The surface our binder covers is made of two helices and the loops beside them, with valines and prolines lying among arginines and glutamates. It belongs to a response regulator from Phyllobacteriaceae.

Here is the target: MPVDKMAVPGSPVAARFHDHSQVNIQPSVVAVGNVPVNLVVVTRIAERAKLRAVSLSPSDAIRNLPSLTPIIVVIDGGVDNCECDTLLDVIQHCRRNSGQGHPRLLFLSTGRKTETQSLLHPVMDAVVAKPIVPERLEAVLADLAQQSR

And here is the 92-residue minibinder we start from: NTKEIIYTIKEYLDQLKEAINEGDEYAVKVIIELIVDLLKELKKQIKKNEEDRKNYKKLKKEFRDIVEKNLGDKYKIEEKNGDLVLIPIDGN

Predicted complex (target, then binder):
């Protein structure tokens, strides 16, 4: 069985959404970005926190987040500004439609402490600096999952 | 790109050495699994760059050496199709 079939960009994910099937394998965490190394780290650590995780490109996330209904989205800070703005809008829309504040948003920053604090968007529930310290990310993901409804 | 993956593996090798030094077995387990995954990703992306191939081989060797020297009572490390595989040892 291909290991990455559930998280691969460009897979037939869109076809699955049009038939209204609801499956128990919906992810709890969606990691969004274009840098494979960051996505591998996030998804591995999420799984250790007992959260089913998939990774998507920014464009796939924009299309699919409303249907995937994750409890947490992780956005890598290297995503293009236009796509990031669109992702934030999609997340705000999902939160308004759910009425529950889902999904929660974790941002992976480039480690600029002053810049990160001055740019903290109200949509962002947590920020973790890169390079990722595994125990720190695991703790933040677990906390966000515990507070999610 | 390969430069980001190489940088990240180097950072986790440093964190691995620290976790081993501190006796943090949980951190060690998490970090060695991450390095294995990142080495697989690096191998996938380095097809035509000779410098990247040299870095991959160097990082893979460094990781294998750390595991064999420091964790050999807990893990057996093997290579299958160029990928490192960690096999837990049921030793007491």

Every structure and binding effect that follows is computed, and nothing has been measured. Each round applies a few swaps to the current lead, the best design so far.

Round 1 is Q15L+A27L+L38E, with one swap in the binder's first helix and two in its second. The starting design has no reliable placement on the target, so we cannot say what the old residues touch. Predicted affinity decreases. The variant cannot be placed either, leaving no contacts to explain why.

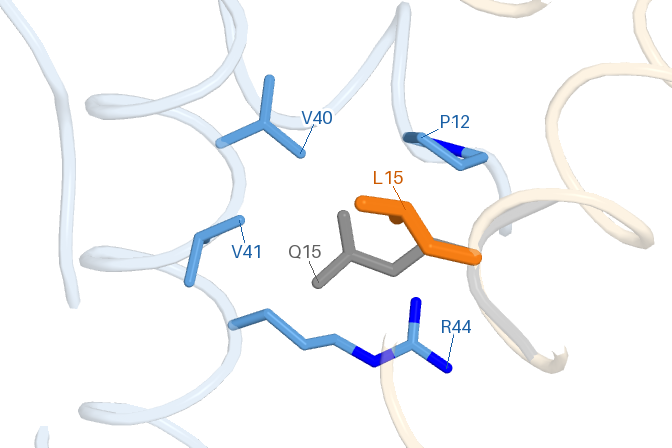
Q15L near target Pro12, Val40, Val41 and Arg44, with the old binder overlaid on the new pose; old side chains are gray, new ones orange and target residues blue. These views use one predicted model apiece and draw its polar contacts as dashes; the description keeps to bonds found in a majority of the models.

Round 2, E4D+E33A, shortens a glutamate in the first helix and removes a negative charge from the second, both without known partners. Again predicted affinity decreases. The pose stays uncertain, and so does the cause.

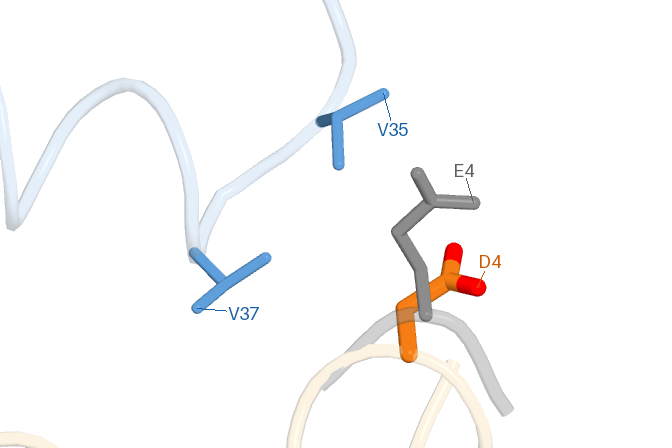
E4D beside target Val35 and Val37.

Round 3, E4R+Y12R+L38V, gives the same unplaced design two arginines in its first helix and a smaller hydrophobic residue in its second. The result is a decrease in predicted affinity, still with no trustworthy interface to interpret.

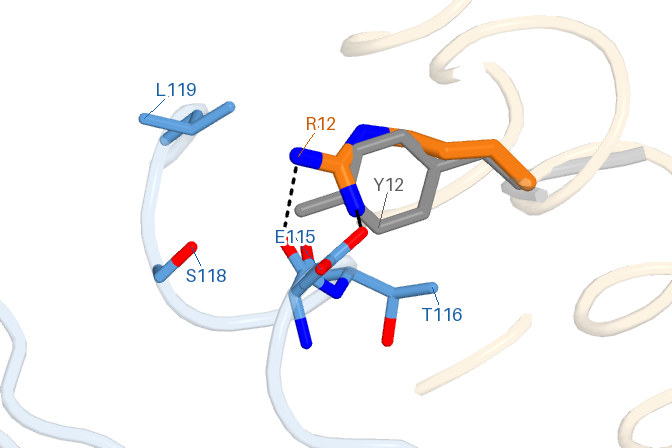
Y12R, overlaid near target Glu115, Thr116, Ser118 and Leu119.

Round 4 is E11F+V30I, adding nonpolar bulk to each of those helices at positions with no established contacts. Predicted affinity increases, and this becomes the current lead. Now we have a credible pose: Phe11 rests on target Pro131, and Ile30 on target Arg48 and Pro134. Proline rings make good hydrophobic partners, so this packing probably helps seat the binder, though we cannot divide the credit between the swaps.

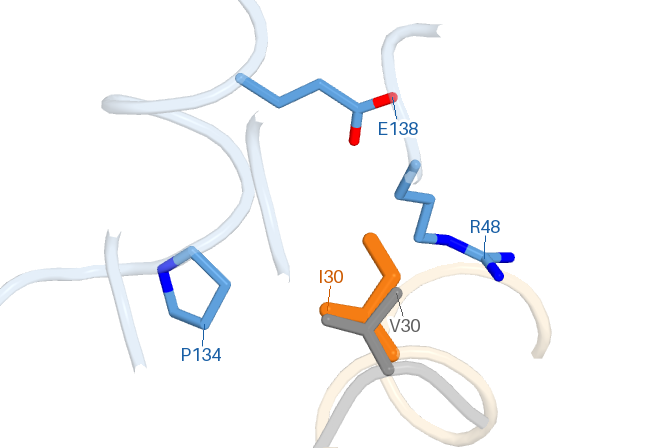
V30I among target Arg48, Pro134 and Glu138.

Round 5 brings I5T+K17Q+K29E. Ile5 lies against target Val37, Lys17 has no lasting contact, and Lys29 presses its positive charge close to target Arg48. Predicted affinity increases, and all three swaps carry forward. Thr5 keeps the valine contact, Gln17 stays free, and Glu29 forms a salt bridge with that arginine. Turning repulsion into attraction is a plausible reason, although it is not tested alone.

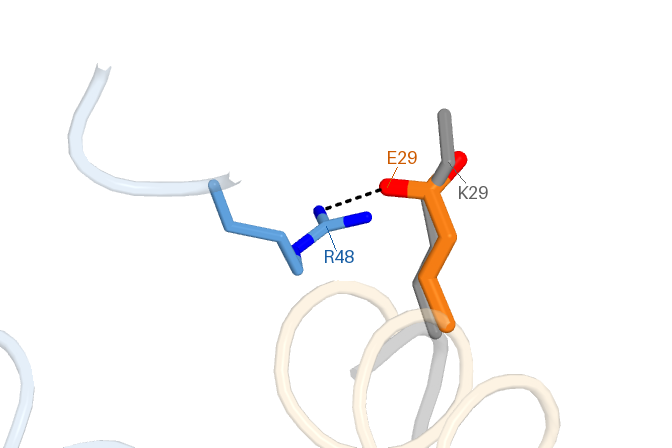
K29E beside target Arg48.

Round 6 is Y12M+E29D+Q45M. Tyr12 contacts target Val41, Ile132 and Pro134 and hydrogen-bonds to the Ile132 backbone. Glu29 holds its salt bridge, and Gln45 grazes target Pro36. Here predicted affinity decreases. The binder shifts, Met12 only brushes target Val41, and Asp29 and Met45 find no regular partner. Methionine lacks tyrosine's ring and hydroxyl, and aspartate has less reach than glutamate, so either loss could matter.

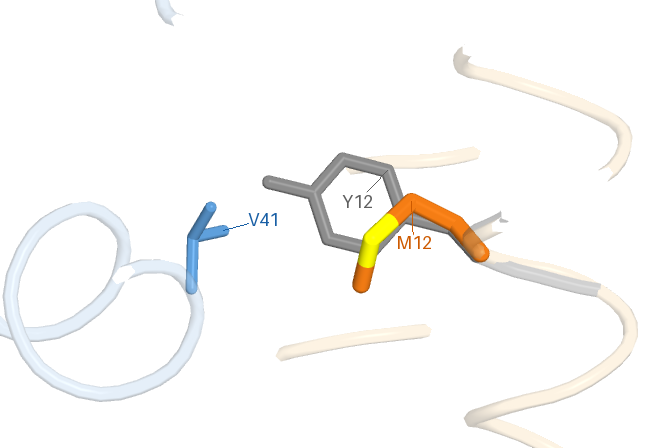
Y12M, overlaid beside target Val41.

In round 7, Y7D+I20A+L42F, Tyr7 only skims target Pro131, while Ile20 and Leu42 sit off the interface. We get an increase in predicted affinity and a new lead. None of the new residues touches the target consistently, and binder Ile30 loses its packing on target Pro134. The contacts do not explain this gain.

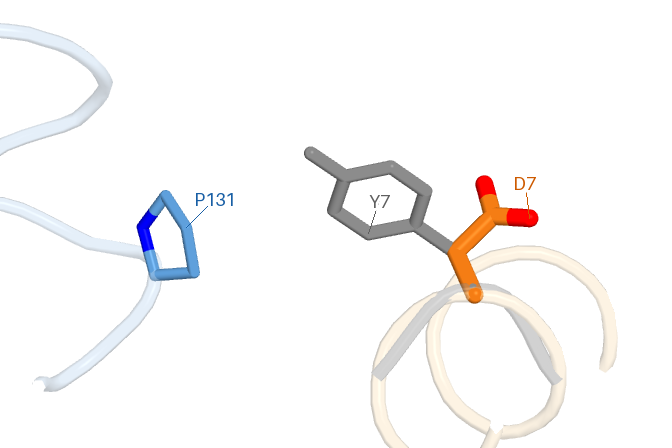
Y7D near target Pro131.

Round 8 tries E4D+Y26W+L38D. Glu4 lies on target Val35 and hydrogen-bonds to target Asn38. Tyr26 touches and hydrogen-bonds to target Glu138, and binder Leu38 covers the target's Val37, Val40 and Val41. Predicted affinity decreases sharply. In a changed pose, both aspartates are disengaged, while Trp26 meets target Ile45, Arg48 and Pro134. Burying a charge against valines is costly, which may be what moves the binder.

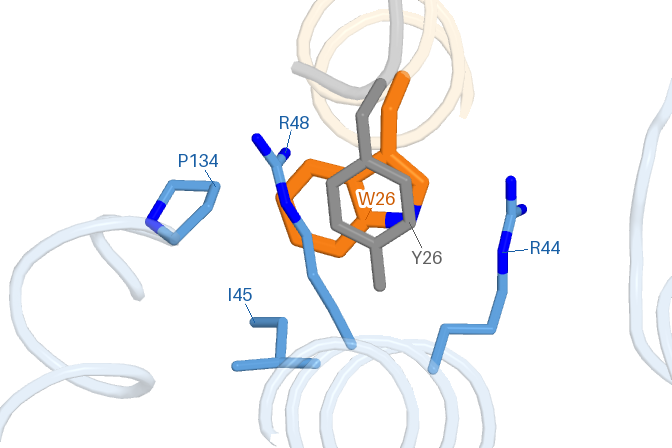
Y26W, overlaid among target Arg44, Ile45, Arg48 and Pro134.

Round 9, E4A+L34K+E41D, changes Glu4 again, along with Leu34, which sits on target Val41 and Arg44, and binder Glu41, which touches target Pro36. There is a large decrease in predicted affinity. The binder repositions, with Lys34 against target Val37 and the other two new residues out of steady contact. A lysine probably fits poorly between a nonpolar valine and a positive arginine.

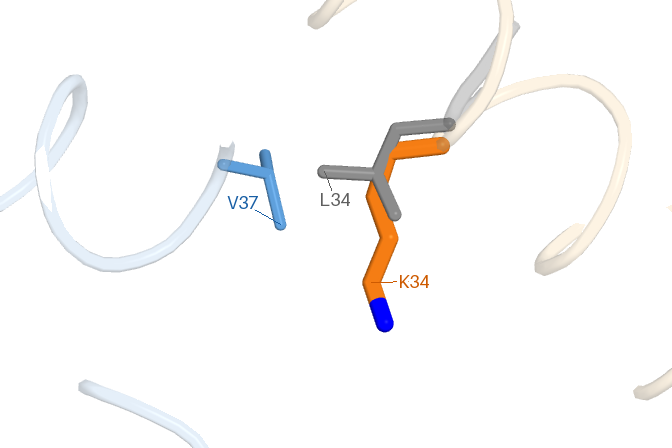
L34K, overlaid near target Val37.

Round 10 is E4V+T5I+I31W. In the current lead, Glu4 reaches target Val35 and Asn38, Thr5 meets target Val37, and Ile31 grazes target Pro134. Predicted affinity decreases steeply. Val4 and Ile5 both lie on target Val37, while Trp31 and Ile30 settle onto target Pro134 and Tyr12 loses its packing there. Perhaps the tryptophan crowds the tyrosine, though the lost Glu4 contacts could also contribute.

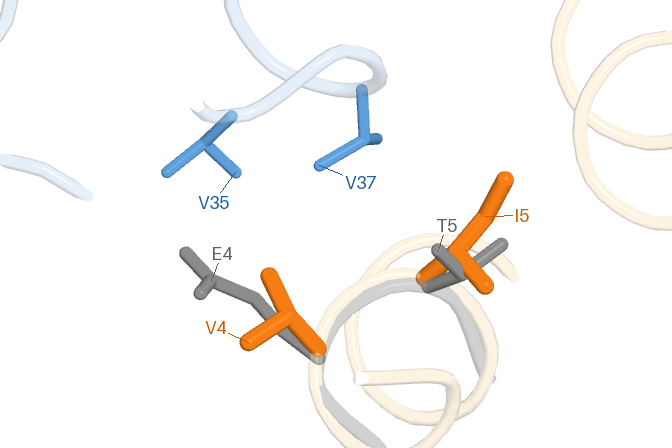
E4V+T5I, overlaid beside target Val35 and Val37.

Round 11, E4N+L38D+E41Q, alters the binder's contacts with target Val35 and Asn38, the valine cluster, and target Pro36, respectively. Predicted affinity decreases greatly, and the binder can no longer be placed with confidence. As in round 8, aspartate replaces a leucine that covers valines, making it a likely suspect.

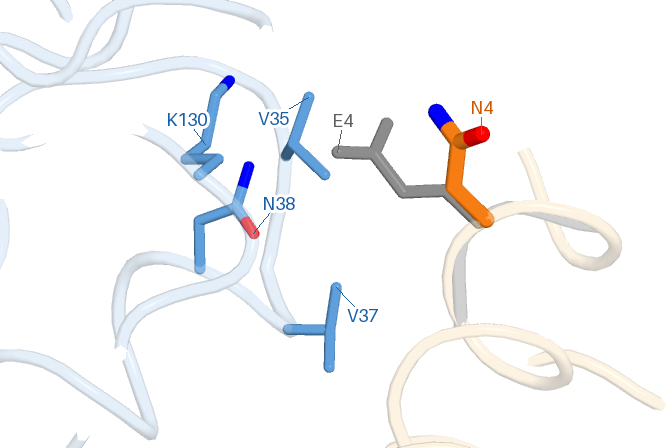
E4N, laid onto the earlier pose near target Val35, Val37, Asn38 and Lys130.

Round 12 is E29F+L34R+L38A. Glu29 pairs with target Arg48, while the two leucines span the target's valine cluster and Arg44. The decrease in predicted affinity is large, and no dependable pose remains. The variant removes a salt bridge, puts arginine beside arginine and shrinks a hydrophobic contact, any of which might hurt.

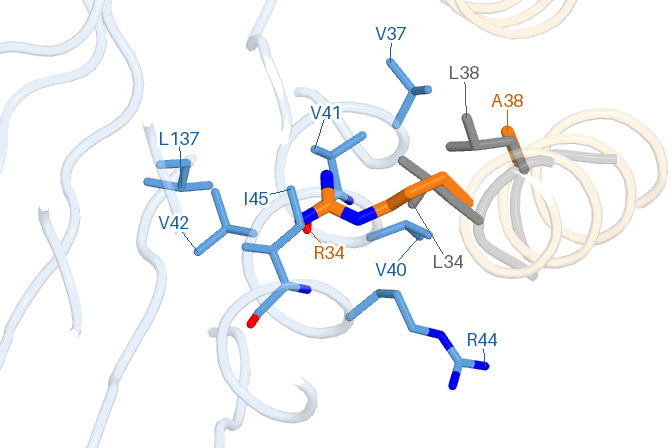
L34R+L38A, laid onto the earlier pose by target Val37, Val40, Val41 and Arg44.

Round 13 applies E4Q+I31N+E41V. Glu4 contacts target Val35 and Asn38, Ile31 just reaches target Pro134, and binder Glu41 rests on target Pro36. Predicted affinity increases, making this the current lead. Gln4 keeps the valine contact without the hydrogen bond, Asn31 still only grazes the proline, and binder Val41 lightly touches target Pro36, Val37 and Val40. Elsewhere, binder Ile30, Glu33 and Asp37 gain packing on target Pro134, Arg44 and Val40, respectively. Together the swaps seem to seat the second helix more snugly.

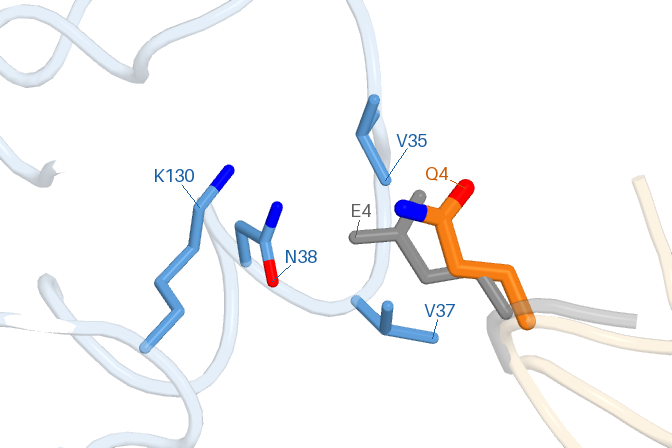
E4Q near target Val35, Val37, Asn38 and Lys130.

Round 14, K58E+E78V, changes residues in the binder's third helix and first strand, neither engaged with the target. Predicted affinity is essentially unchanged, so the lead stands. The replacements also stay off the interface, which presumably explains it.

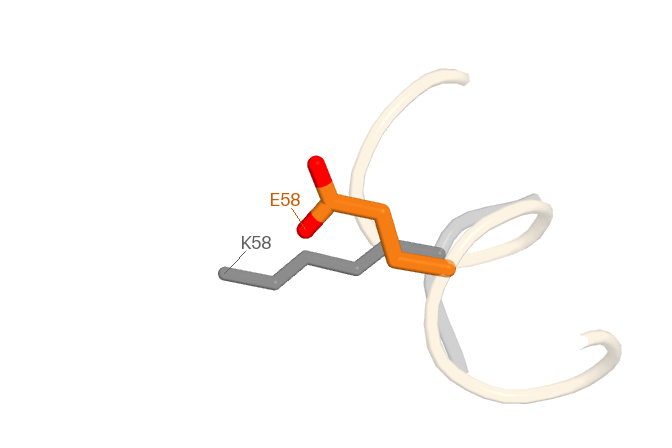
K58E, with no target residue near enough to draw.

Round 15 is Y26K+I77L. Tyr26 lies against target Arg48 and Glu138, hydrogen-bonding to the latter, while Ile77, in the first strand, has no target partner. Predicted affinity holds about level, and the swaps are not kept. Lys26 only brushes the same pair, and Leu77 stays clear. The tyrosine's hydrogen bond therefore looks dispensable.

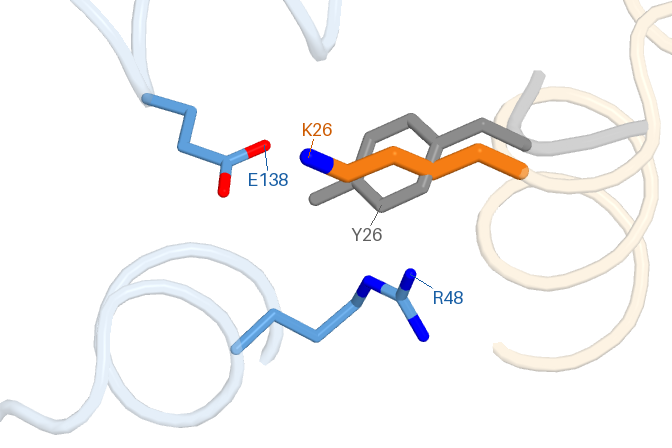
Y26K beside target Arg48 and Glu138.

Round 16 brings T8K+L34V+D37N. Thr8, in the first helix, touches target Val37. Leu34 now contacts target Val41, Arg44 and Pro134, and binder Asp37 rests on target Val40 while forming a salt bridge with Arg44. Predicted affinity decreases markedly, and the pose becomes uncertain. Likely costs include a long charged residue against valine, less hydrophobic reach and a neutralized salt bridge.

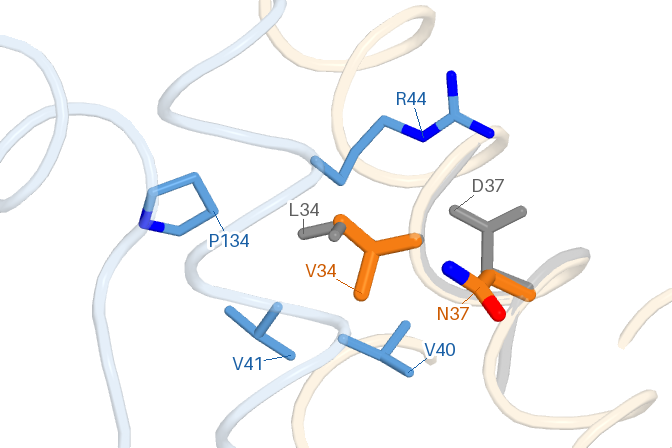
L34V+D37N, laid onto the earlier pose by target Val40, Val41, Arg44 and Pro134.

Round 17 is A27R+L34F+L38F. Ala27 grazes target Glu135, and the two leucines cover the target's valines, with Leu34 extending to target Arg44 and Pro134. A large decrease in predicted affinity follows. Yet Arg27 gains a salt bridge to that glutamate, both phenylalanines keep the leucines' partners, Phe34 adds target Ile45, and binder Val41 closes onto target Pro36. Meanwhile, Tyr26 loses packing on target Glu138, as does Glu33 on target Arg44. The rings may be too bulky for a close fit, but the contacts hardly explain so large a loss.

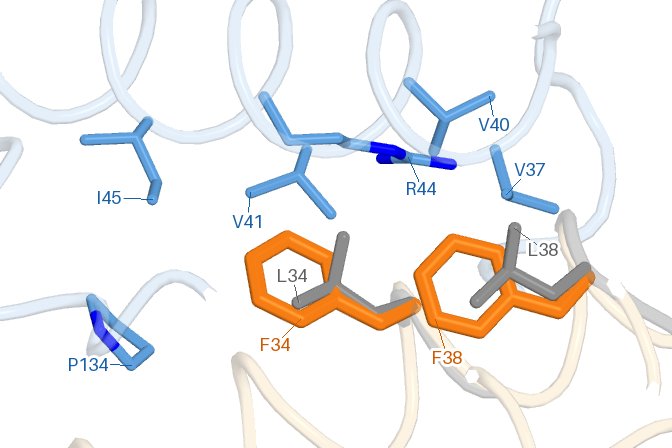
L34F+L38F, overlaid among target Val37, Val40, Val41, Arg44, Ile45 and Pro134.

Round 18 tries Y12R+D37N+L38W. Tyr12 contacts target Val41, Pro134 and the Ile132 backbone. Binder Asp37 meets target Val40 and Arg44, and binder Leu38 covers the valines. Predicted affinity decreases sharply, leaving no convincing pose. Charge in the tyrosine's nonpolar site, a missing salt bridge and an oversized ring could each be responsible.

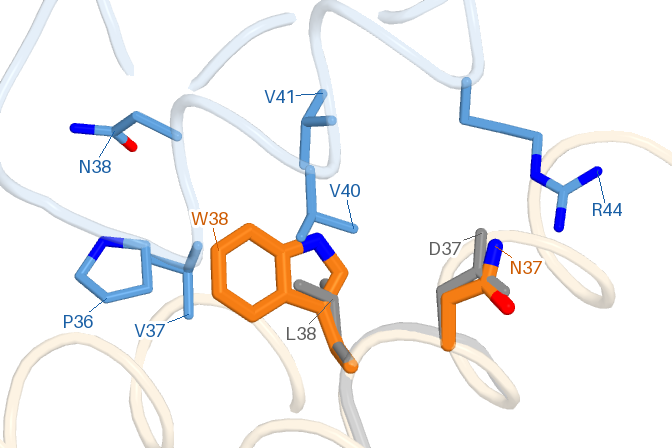
D37N+L38W, laid onto the earlier pose by target Val37, Val40, Val41 and Arg44.

The best design overall is the lead from round 13, with predicted affinity far above the start and a confidently modelled interface. It carries E4Q+I5T+Y7D+E11F+K17Q+I20A+K29E+V30I+I31N+E41V+L42F.

Its sequence is: NTKQTIDTIKFYLDQLQEAANEGDEYAVEINIELIVDLLKVFKKQIKKNEEDRKNYKKLKKEFRDIVEKNLGDKYKIEEKNGDLVLIPIDGN

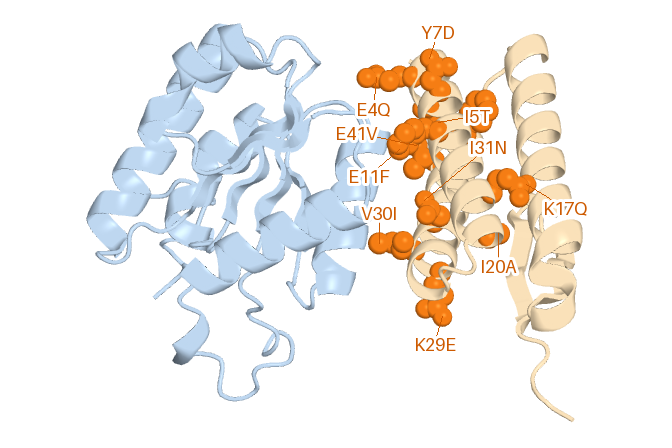
The final complex, with the target pale blue, the binder pale orange and side chains that differ from the start as orange spheres.

So what does this target want? Because the swaps come in groups, the answer for any one position is an inference. The predictions favor two binder helices with a closely fitted hydrophobic center: leucines at 34 and 38 over the target's valines, and Ile30 and Phe11 on its prolines. Binder Tyr12 supplies both a ring for packing and a hydrogen bond to the target's backbone. Threonines at 5 and 8 suit target Val37, and a long polar residue at 4, glutamine or glutamate, reaches target Val35.

Beside that center, the predictions favor acids facing the target's arginines. Binder Asp37 pairs with target Arg44, and Glu33 with both Arg44 and Arg48. Binder Glu29 replaces a repelling lysine, although its own salt bridge is not among the final contacts. Binder position 26 appears tolerant, and Asp24 remains near the like charge of target Glu135, a possible weakness left untested.

What the predictions advise against is charge at binder positions 34 and 38, making those leucines smaller or bulkier, and giving up Tyr12 or the acids that face the arginines.